Target, bacterial large ribosomal subunit protein uL22: MEAVAKLRNYPTSPRKMRLLADVIRGMDVEKALAILEHHPQHSSTPLYKLVRSAVSNWEQKNEGKSAADSALLVKTVFVDGGRVLKRMLPAPQGRAYRVRKRSNHVTVIVDQK

Starting binder, a nanobody (VHH): QVQLQESGGGLVQAGGSLRLSCAVSGSISSILYGGWYRQAPGKQREFVASIHSSGRTRYRDSVKGRFTISRDNAKNTVYLQMNSLKPEDTAVYYCNALLTLPWDPGRFYDYWGQGTQVTVSS

Here is the predicted structure of the unmutated complex.
Amino acid sequence: MEAVAKLRNYPTSPRKMRLLADVIRGMDVEKALAILEHHPQHSSTPLYKLVRSAVSNWEQKNEGKSAADSALLVKTVFVDGGRVLKRMLPAPQGRAYRVRKRSNHVTVIVDQK
Amino acid sequence: QVQLQESGGGLVQAGGSLRLSCAVSGSISSILYGGWYRQAPGKQREFVASIHSSGRTRYRDSVKGRFTISRDNAKNTVYLQMNSLKPEDTAVYYCNALLTLPWDPGRFYDYWGQGTQVTVSS
């Protein structure tokens, strides 16, 4: 039985998060965790925690099975655009301009093969 | 410089045992992850077992209880003990490792071995 974990409105661009998601998609969970644990990008930390959460959820859904003794893989990872926060900032020469702050939603699904 | 060398494959009768070794040569700082994968002709490469630097292990369900992954950090070697072998275990077995190197501590490197043939006859 597959298990899901979701992260909502994390304040980074979806492109940066998608690069990490593409790296770990389809991997053995332990390989994915090792990559994320040591990856230099800041967005690797929330994705690491998200994968860990999905594994924990898998154990709760699959009573009688230990994730430690099961071949879990990152079955699905996808990143959607989240809330865009728009702000008005002063520009040089006195004219205001808009600044867009991007966020993303991330879904991780783990399961046995 | 850094190479993964598998050894210990071969031909064995069903019910037999083999021990695969994956020796990491060259100057490395640590092995973050060691894994074994296998590929039978005409099939996709599939996960067999993995071991994290913390010691956590995972196994494909079809090999759980028969295969044991381990590591020897002093020898920079990852092992796969395969017991109670079955004909369906016949495949080329590949070692995979994520490594850190002493001269580049902020980067990790993903290496694969060349593969070793395991053939289990009935």

The site centred on a helical stretch of uL22, where nonpolar Ala34 and Ile35 lay among Glu30, Lys31, Glu37 and His38, with His39 in the adjoining loop. All structures and binding effects here were predicted by computer, and none was measured. Numbering is sequential along each chain, not an antibody scheme. The starting nanobody was the first incumbent, the design each candidate had to beat.

## Candidate 1

L32R+R56K was expected to hurt. In the starting design, Leu32 in CDR1 rested on target His38, and Arg56 in CDR2 formed a salt bridge with target Glu30. The candidate could not be placed reliably, and neither swap could be blamed individually.

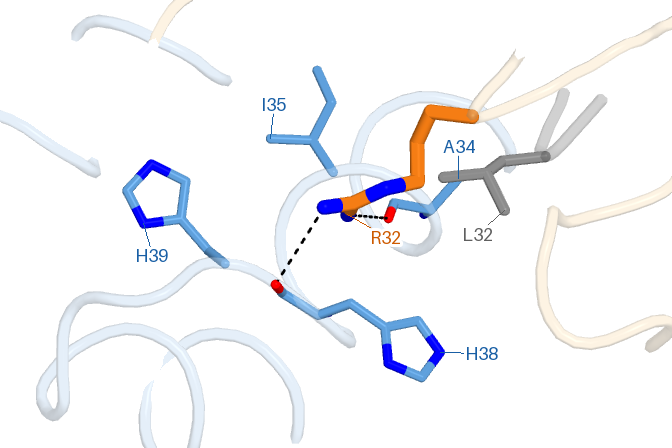
L32R near target Ala34, Ile35, His38 and His39, with the old side chain gray, the new one orange and target residues blue. Throughout, dashed lines are the polar contacts of just the one model drawn; the description keeps to bonds found in a majority of the models.

## Candidate 2

With Y33R, computed binding went down sharply. The CDR1 tyrosine had hydrogen-bonded to target Asp28 and lain against Glu30 and Lys31. Arginine gave no dependable pose despite those nearby acids, suggesting that charge could not replace the ring.

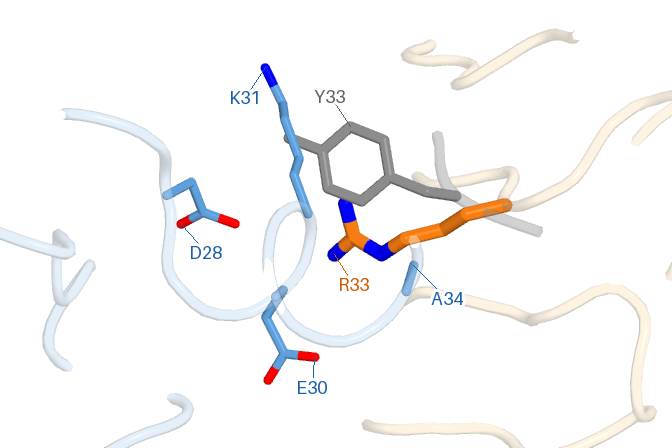
Y33R beside target Asp28, Glu30, Lys31 and Ala34.

## Candidate 3

L32V+F108Y was expected to be a much stronger binder and became the incumbent. The nanobody shifted, with Val32 touching target Ala34 as well as His38. In CDR3, Tyr108 kept phenylalanine's packing on target Ile35 and His38 and added hydrogen bonds to His38 and His39. Binder Ser54 also gained a hydrogen bond to target Glu37. This comparison could not divide the credit between the swaps.

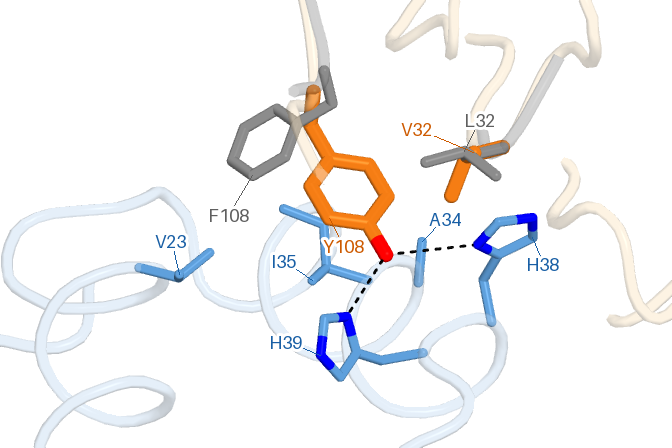
L32V+F108Y near target Ala34, Ile35, His38 and His39, with the old binder laid onto the new pose.

## Candidate 4

Y108L sent computed binding far down. Leucine only grazed target Ile35 and His38 and could not supply tyrosine's hydrogen bonds. The pose moved, costing binder Val32 its contact with Ala34 and Tyr33 its contact with Glu30. Hydrophobicity alone apparently fell short here.

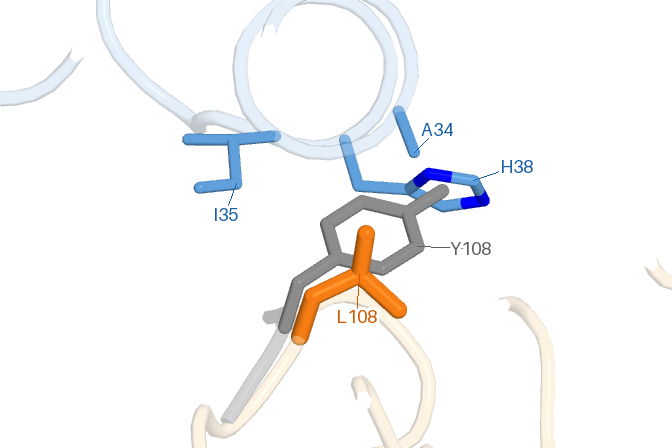
Y108L near target Ala34, Ile35 and His38, with the old binder laid onto the new pose.

## Candidate 5

The CDR3 pair L98D+T100Y was expected to hurt badly. Leu98 had covered target Lys31 and Ile35, while Thr100 only brushed His38. No trustworthy pose emerged. Burying a carboxylate against Ile35 was a plausible cost, though the bulky tyrosine may also have interfered.

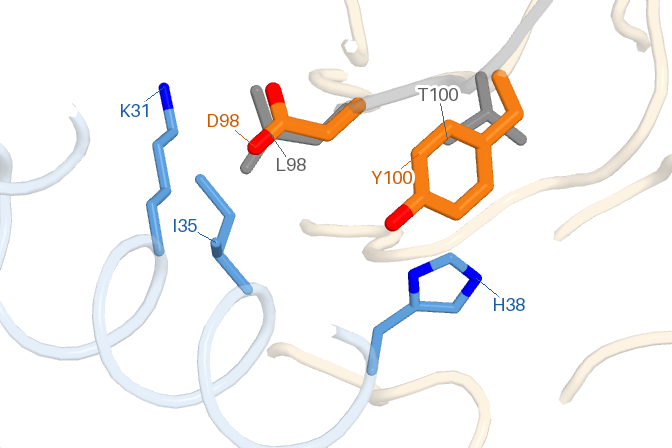
L98D+T100Y laid onto the incumbent's pose, near target Lys31, Ile35 and His38.

## Candidate 6

V32K+Y33Q was expected to be a far weaker binder. Lys32 traded valine's contact with target His38 for Ile35 and a hydrogen bond to the Glu37 backbone. Gln33 bonded to the backbone of target Glu30 but lost the ring's packing on Glu30 and Lys31. The new polar contacts seemed poor compensation for the old fit.

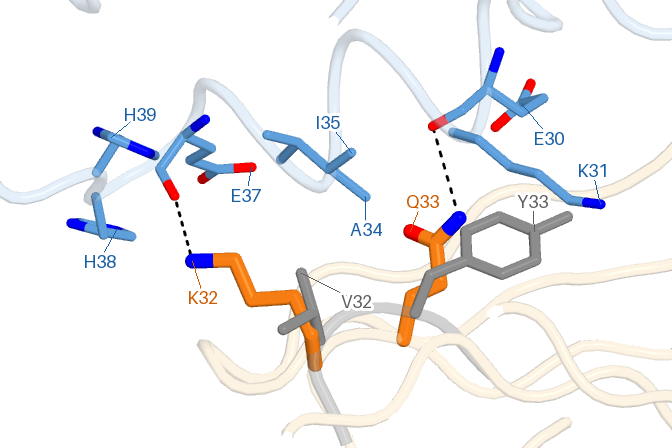
V32K+Y33Q among target Glu30, Lys31, Ala34, Ile35, Glu37 and His38.

## Candidate 7

For S50T+Y108W, computed binding dropped steeply. Ser50 in CDR2 had hardly reached target Glu30, whereas Tyr108 engaged Ile35, His38 and His39. The candidate's placement was uncertain. Tryptophan may have been too large for that spot, but threonine's effect was not separated out.

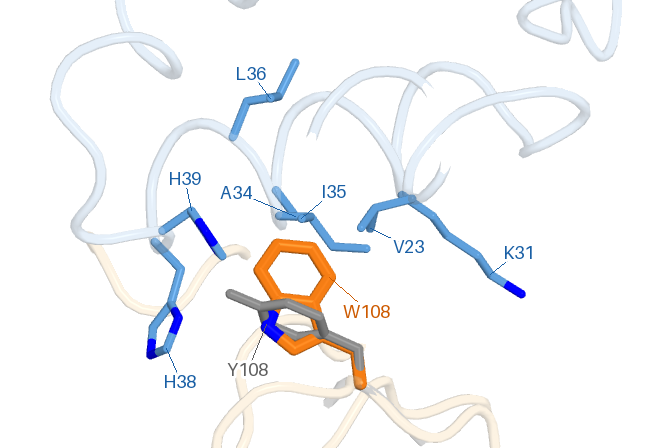
Y108W laid onto the incumbent's pose, near target Ile35, His38 and His39.

## Candidate 8

S54G+D110L was expected to hurt. Glycine removed the CDR2 hydrogen bond to target Glu37. In CDR3, Leu110 touched target Lys31 but could not replace aspartate's salt bridge. Binder Asn96 also lost its hydrogen bond to Lys31, while binder Tyr37 gained one. Either swap could have caused the decline.

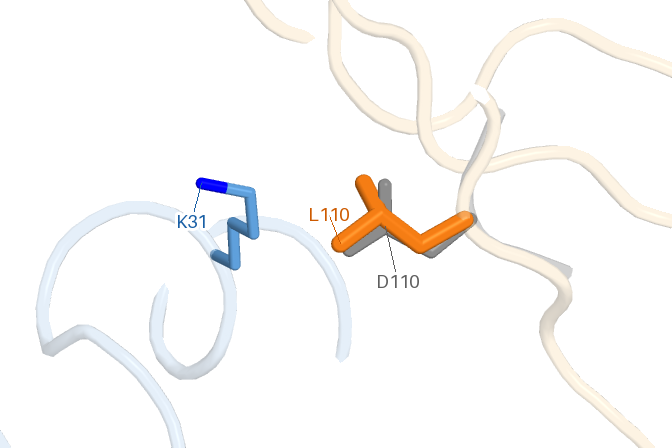
D110L beside target Lys31.

## Candidate 9

H52Y+Y108F left computed binding about level, so the incumbent stayed. His52 in CDR2 had touched target Leu33 and Ala34 and hydrogen-bonded to Glu37 and the Glu30 backbone. Tyr52 kept only Ala34, and Phe108 only Ile35. Binder Ser53 gained a hydrogen bond to target His38, but the contacts did not fully explain why the losses cost so little.

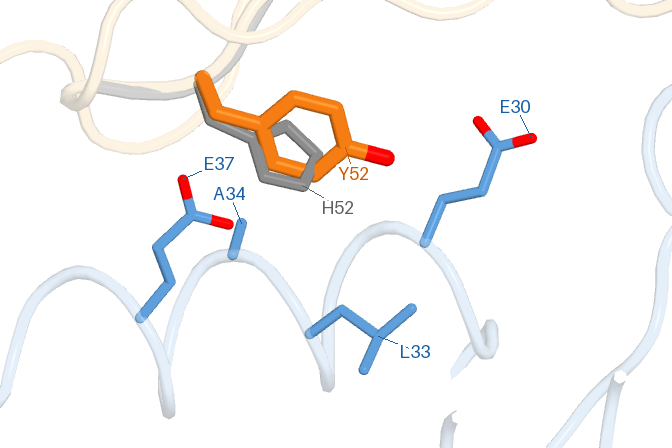
H52Y near target Glu30, Leu33, Ala34 and Glu37.

## Candidate 10

L98K was expected to weaken binding greatly. It put a positive charge where leucine had packed against target Lys31 and Ile35, and no convincing pose remained. Repulsion from Lys31 was possible, but the earlier aspartate result suggested a broader preference for a nonpolar side chain.

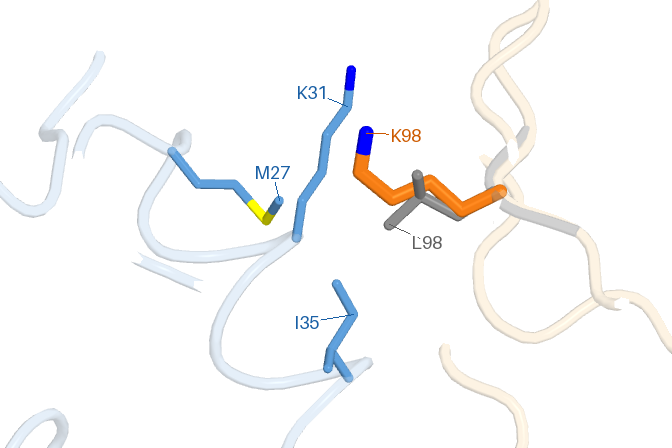
L98K laid onto the incumbent's pose, near target Met27, Lys31 and Ile35.

## Candidate 11

S50A was expected to make little difference and was not kept. Serine's marginal contact with target Glu30 disappeared, while binder Tyr108 gained packing on Val23 and lost its hydrogen bond to His38. The serine hydroxyl appeared dispensable.

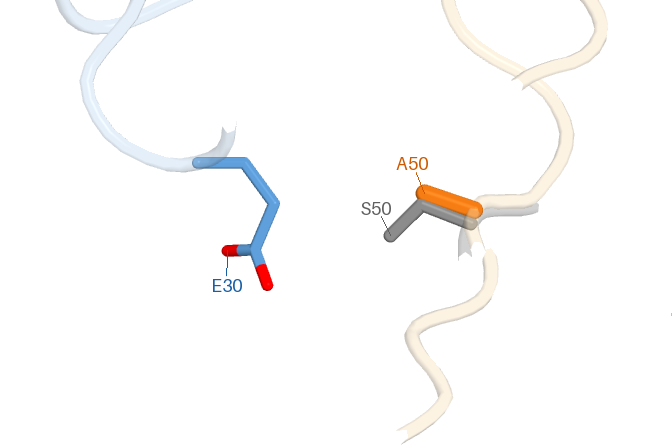
S50A near target Glu30.

## Candidate 12

With L98I, computed binding went up, giving a new incumbent. Isoleucine covered target Lys31 and Ile35 just as leucine had, and binder Tyr108 lost its hydrogen bond to His38. Branching nearer the backbone may have improved the fit, but the contacts alone did not account for the gain.

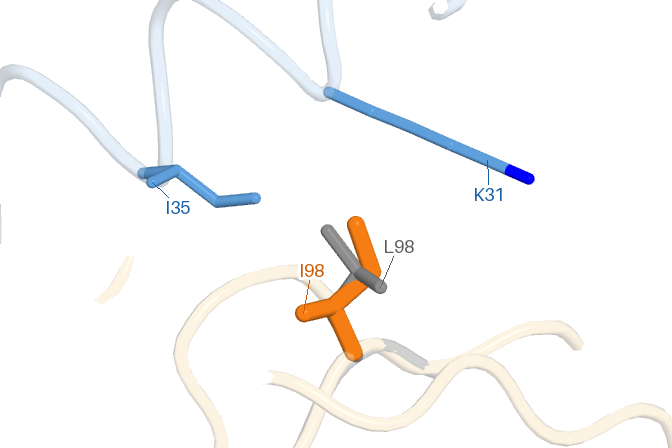
L98I against target Lys31 and Ile35.

## Candidate 13

N96W was expected to be a much weaker binder. The small CDR3 asparagine had hydrogen-bonded to target Lys31. Tryptophan yielded no reliable complex, probably because it removed that acceptor and crowded the space around the lysine.

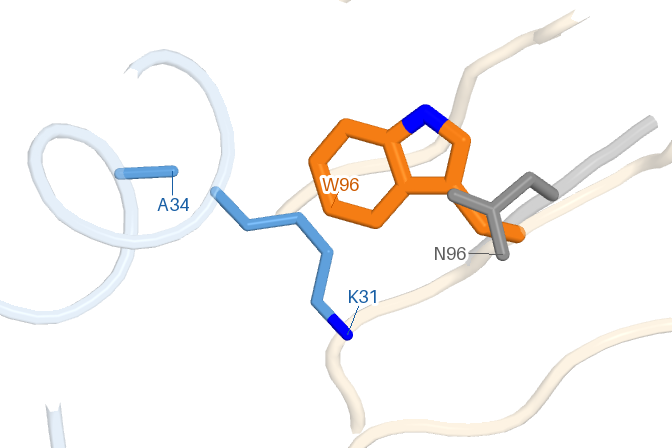
N96W near target Lys31 and Ala34.

## Candidate 14

The reversion V32L was expected to hurt. Valine had touched target Ala34, Ile35 and His38, whereas leucine missed Ala34. This isolated a benefit of valine, whose shorter side chain presumably sat more snugly against the helix.

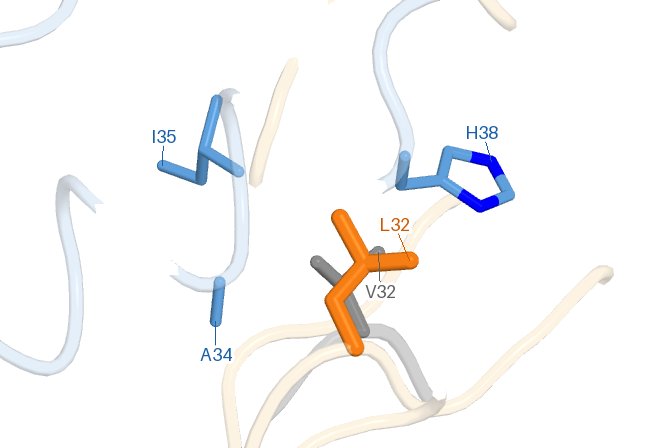
V32L against target Ala34, Ile35 and His38.

## Candidate 15

R58N was expected to help and took over as incumbent. Arginine in CDR2 had formed a salt bridge with target Glu30 and packed on Ala68. Asparagine kept only packing on Glu30, but binder His52 gained a hydrogen bond to that glutamate's side chain. The smaller residue may have freed Glu30 for this partner, outweighing the lost ion pair.

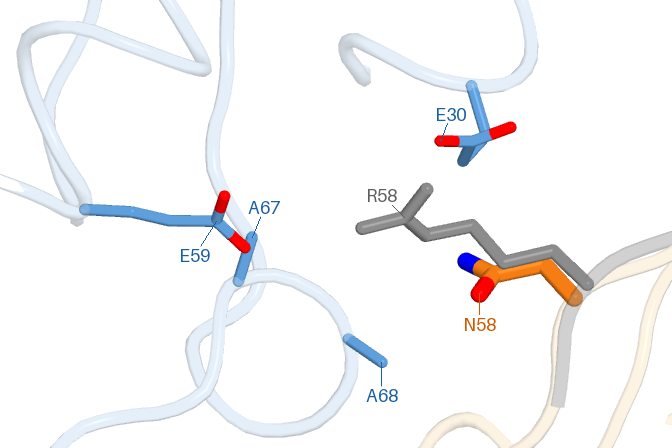
R58N near target Glu30, Ala67 and Ala68.

## Candidate 16

Computed binding fell with N58R+Y108F. Arg58 recovered its salt bridge to target Glu30, and binder His52 again lost its bond to that side chain. Phe108 packed on target Val23 and Ile35 but could not hydrogen-bond to His39. Undoing R58N might have explained the drop by itself, leaving the hydroxyl's value uncertain.

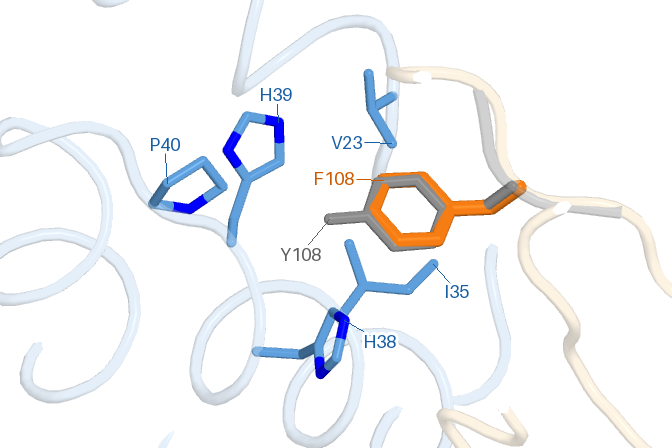
Y108F near target Val23, Ile35, His38 and His39.

## Candidate 17

V32H+D110E was expected to hurt severely. Histidine put a polar ring where valine had fitted against target Ala34, Ile35 and His38, and glutamate lengthened the acid that paired with Lys31. Either could have spoiled the geometry, and no credible pose was available to tell which.

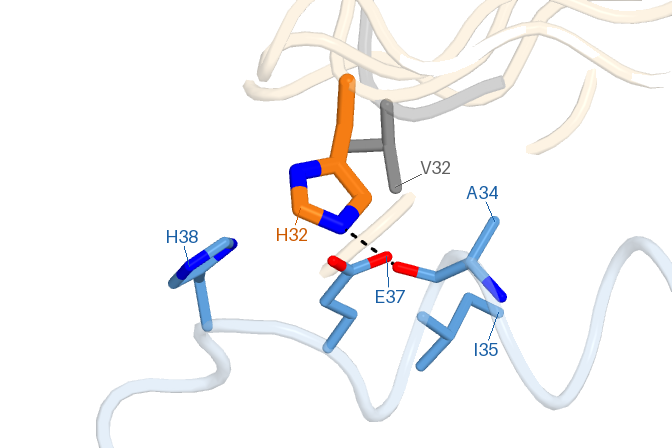
V32H near target Ala34, Ile35, Glu37 and His38.

## Candidate 18

Y33E brought a large fall in computed binding. Tyrosine had spanned target Glu30, Lys31 and Ala34, but glutamate touched only Ala34. Binder Ser30 also lost its hydrogen bond to target His38. Since the arginine and glutamine candidates had fared badly too, the missing ring seemed a better explanation than charge alone.

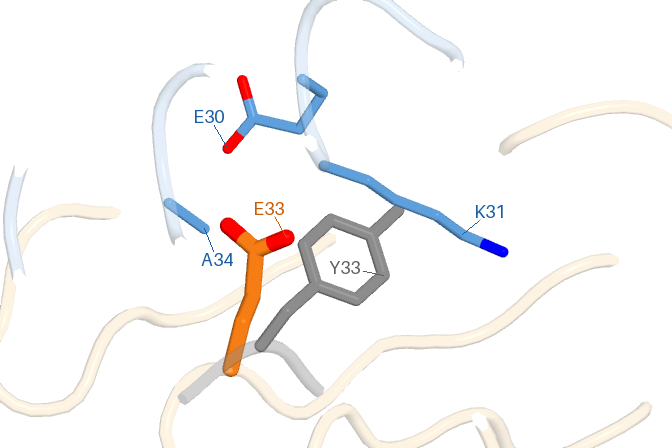
Y33E beside target Glu30, Lys31 and Ala34.

## Candidate 19

R56G+Y108L was expected to be a far weaker binder. In the incumbent, Arg56 formed a salt bridge with target Glu37 and hydrogen-bonded to Tyr48, and glycine lost both. Leu108 packed on target Ile35 and His38 without bonding to His39. The pose shifted, pulling binder Val32 off Ala34 and Ile35. Y108L had already been costly alone, so R56G's share remained unclear.

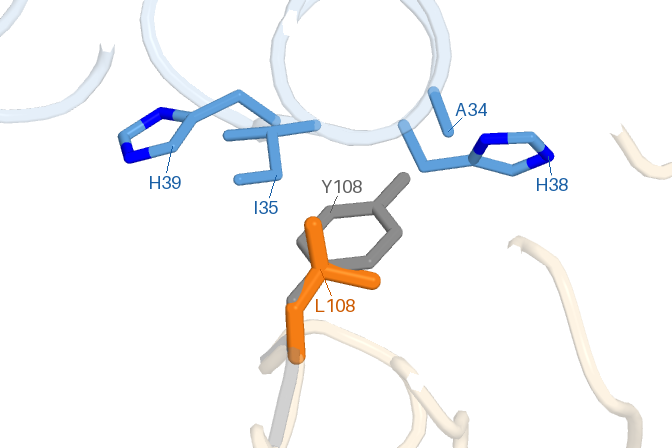
Y108L near target Ala34, Ile35, His38 and His39, with the old binder laid onto the new pose.

## The resulting design

Candidate 15, carrying L32V+R58N+L98I+F108Y, was the best overall. It had a confidently modelled interface and was expected to be a much stronger binder than the start.

Final sequence: QVQLQESGGGLVQAGGSLRLSCAVSGSISSIVYGGWYRQAPGKQREFVASIHSSGRTNYRDSVKGRFTISRDNAKNTVYLQMNSLKPEDTAVYYCNAILTLPWDPGRYYDYWGQGTQVTVSS

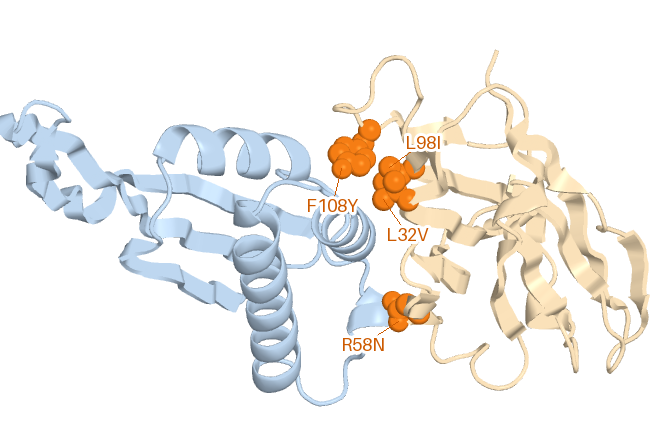
The final complex, with the target pale blue, the binder pale orange and side chains that differ from the start as orange spheres.

## What uL22 wanted from a binder

The predictions favored close nonpolar packing around target Ala34 and Ile35. On the binder, that meant compact valine at 32, isoleucine at 98 and aromatic rings at 33 and 108. Tyrosine served at both, although the case for its hydroxyl at 108 was unsettled.

Around that patch, the favored design paired target Lys31 with binder Asn96 and Asp110, and target Glu37 with binder His52, Ser54 and Arg56. Swaps at 52, 54, 56 and 110 were never tested alone, so their individual importance was less certain. Near target Glu30, a small neutral asparagine at 58 was preferred to a salt-bridging arginine.

The predictions argued against charge at 33 or 98, larger side chains at 32, bulk at 96 and leucine in place of the ring at 108. A nearby opposite charge on the target was not enough reason to give up a well-fitting side chain.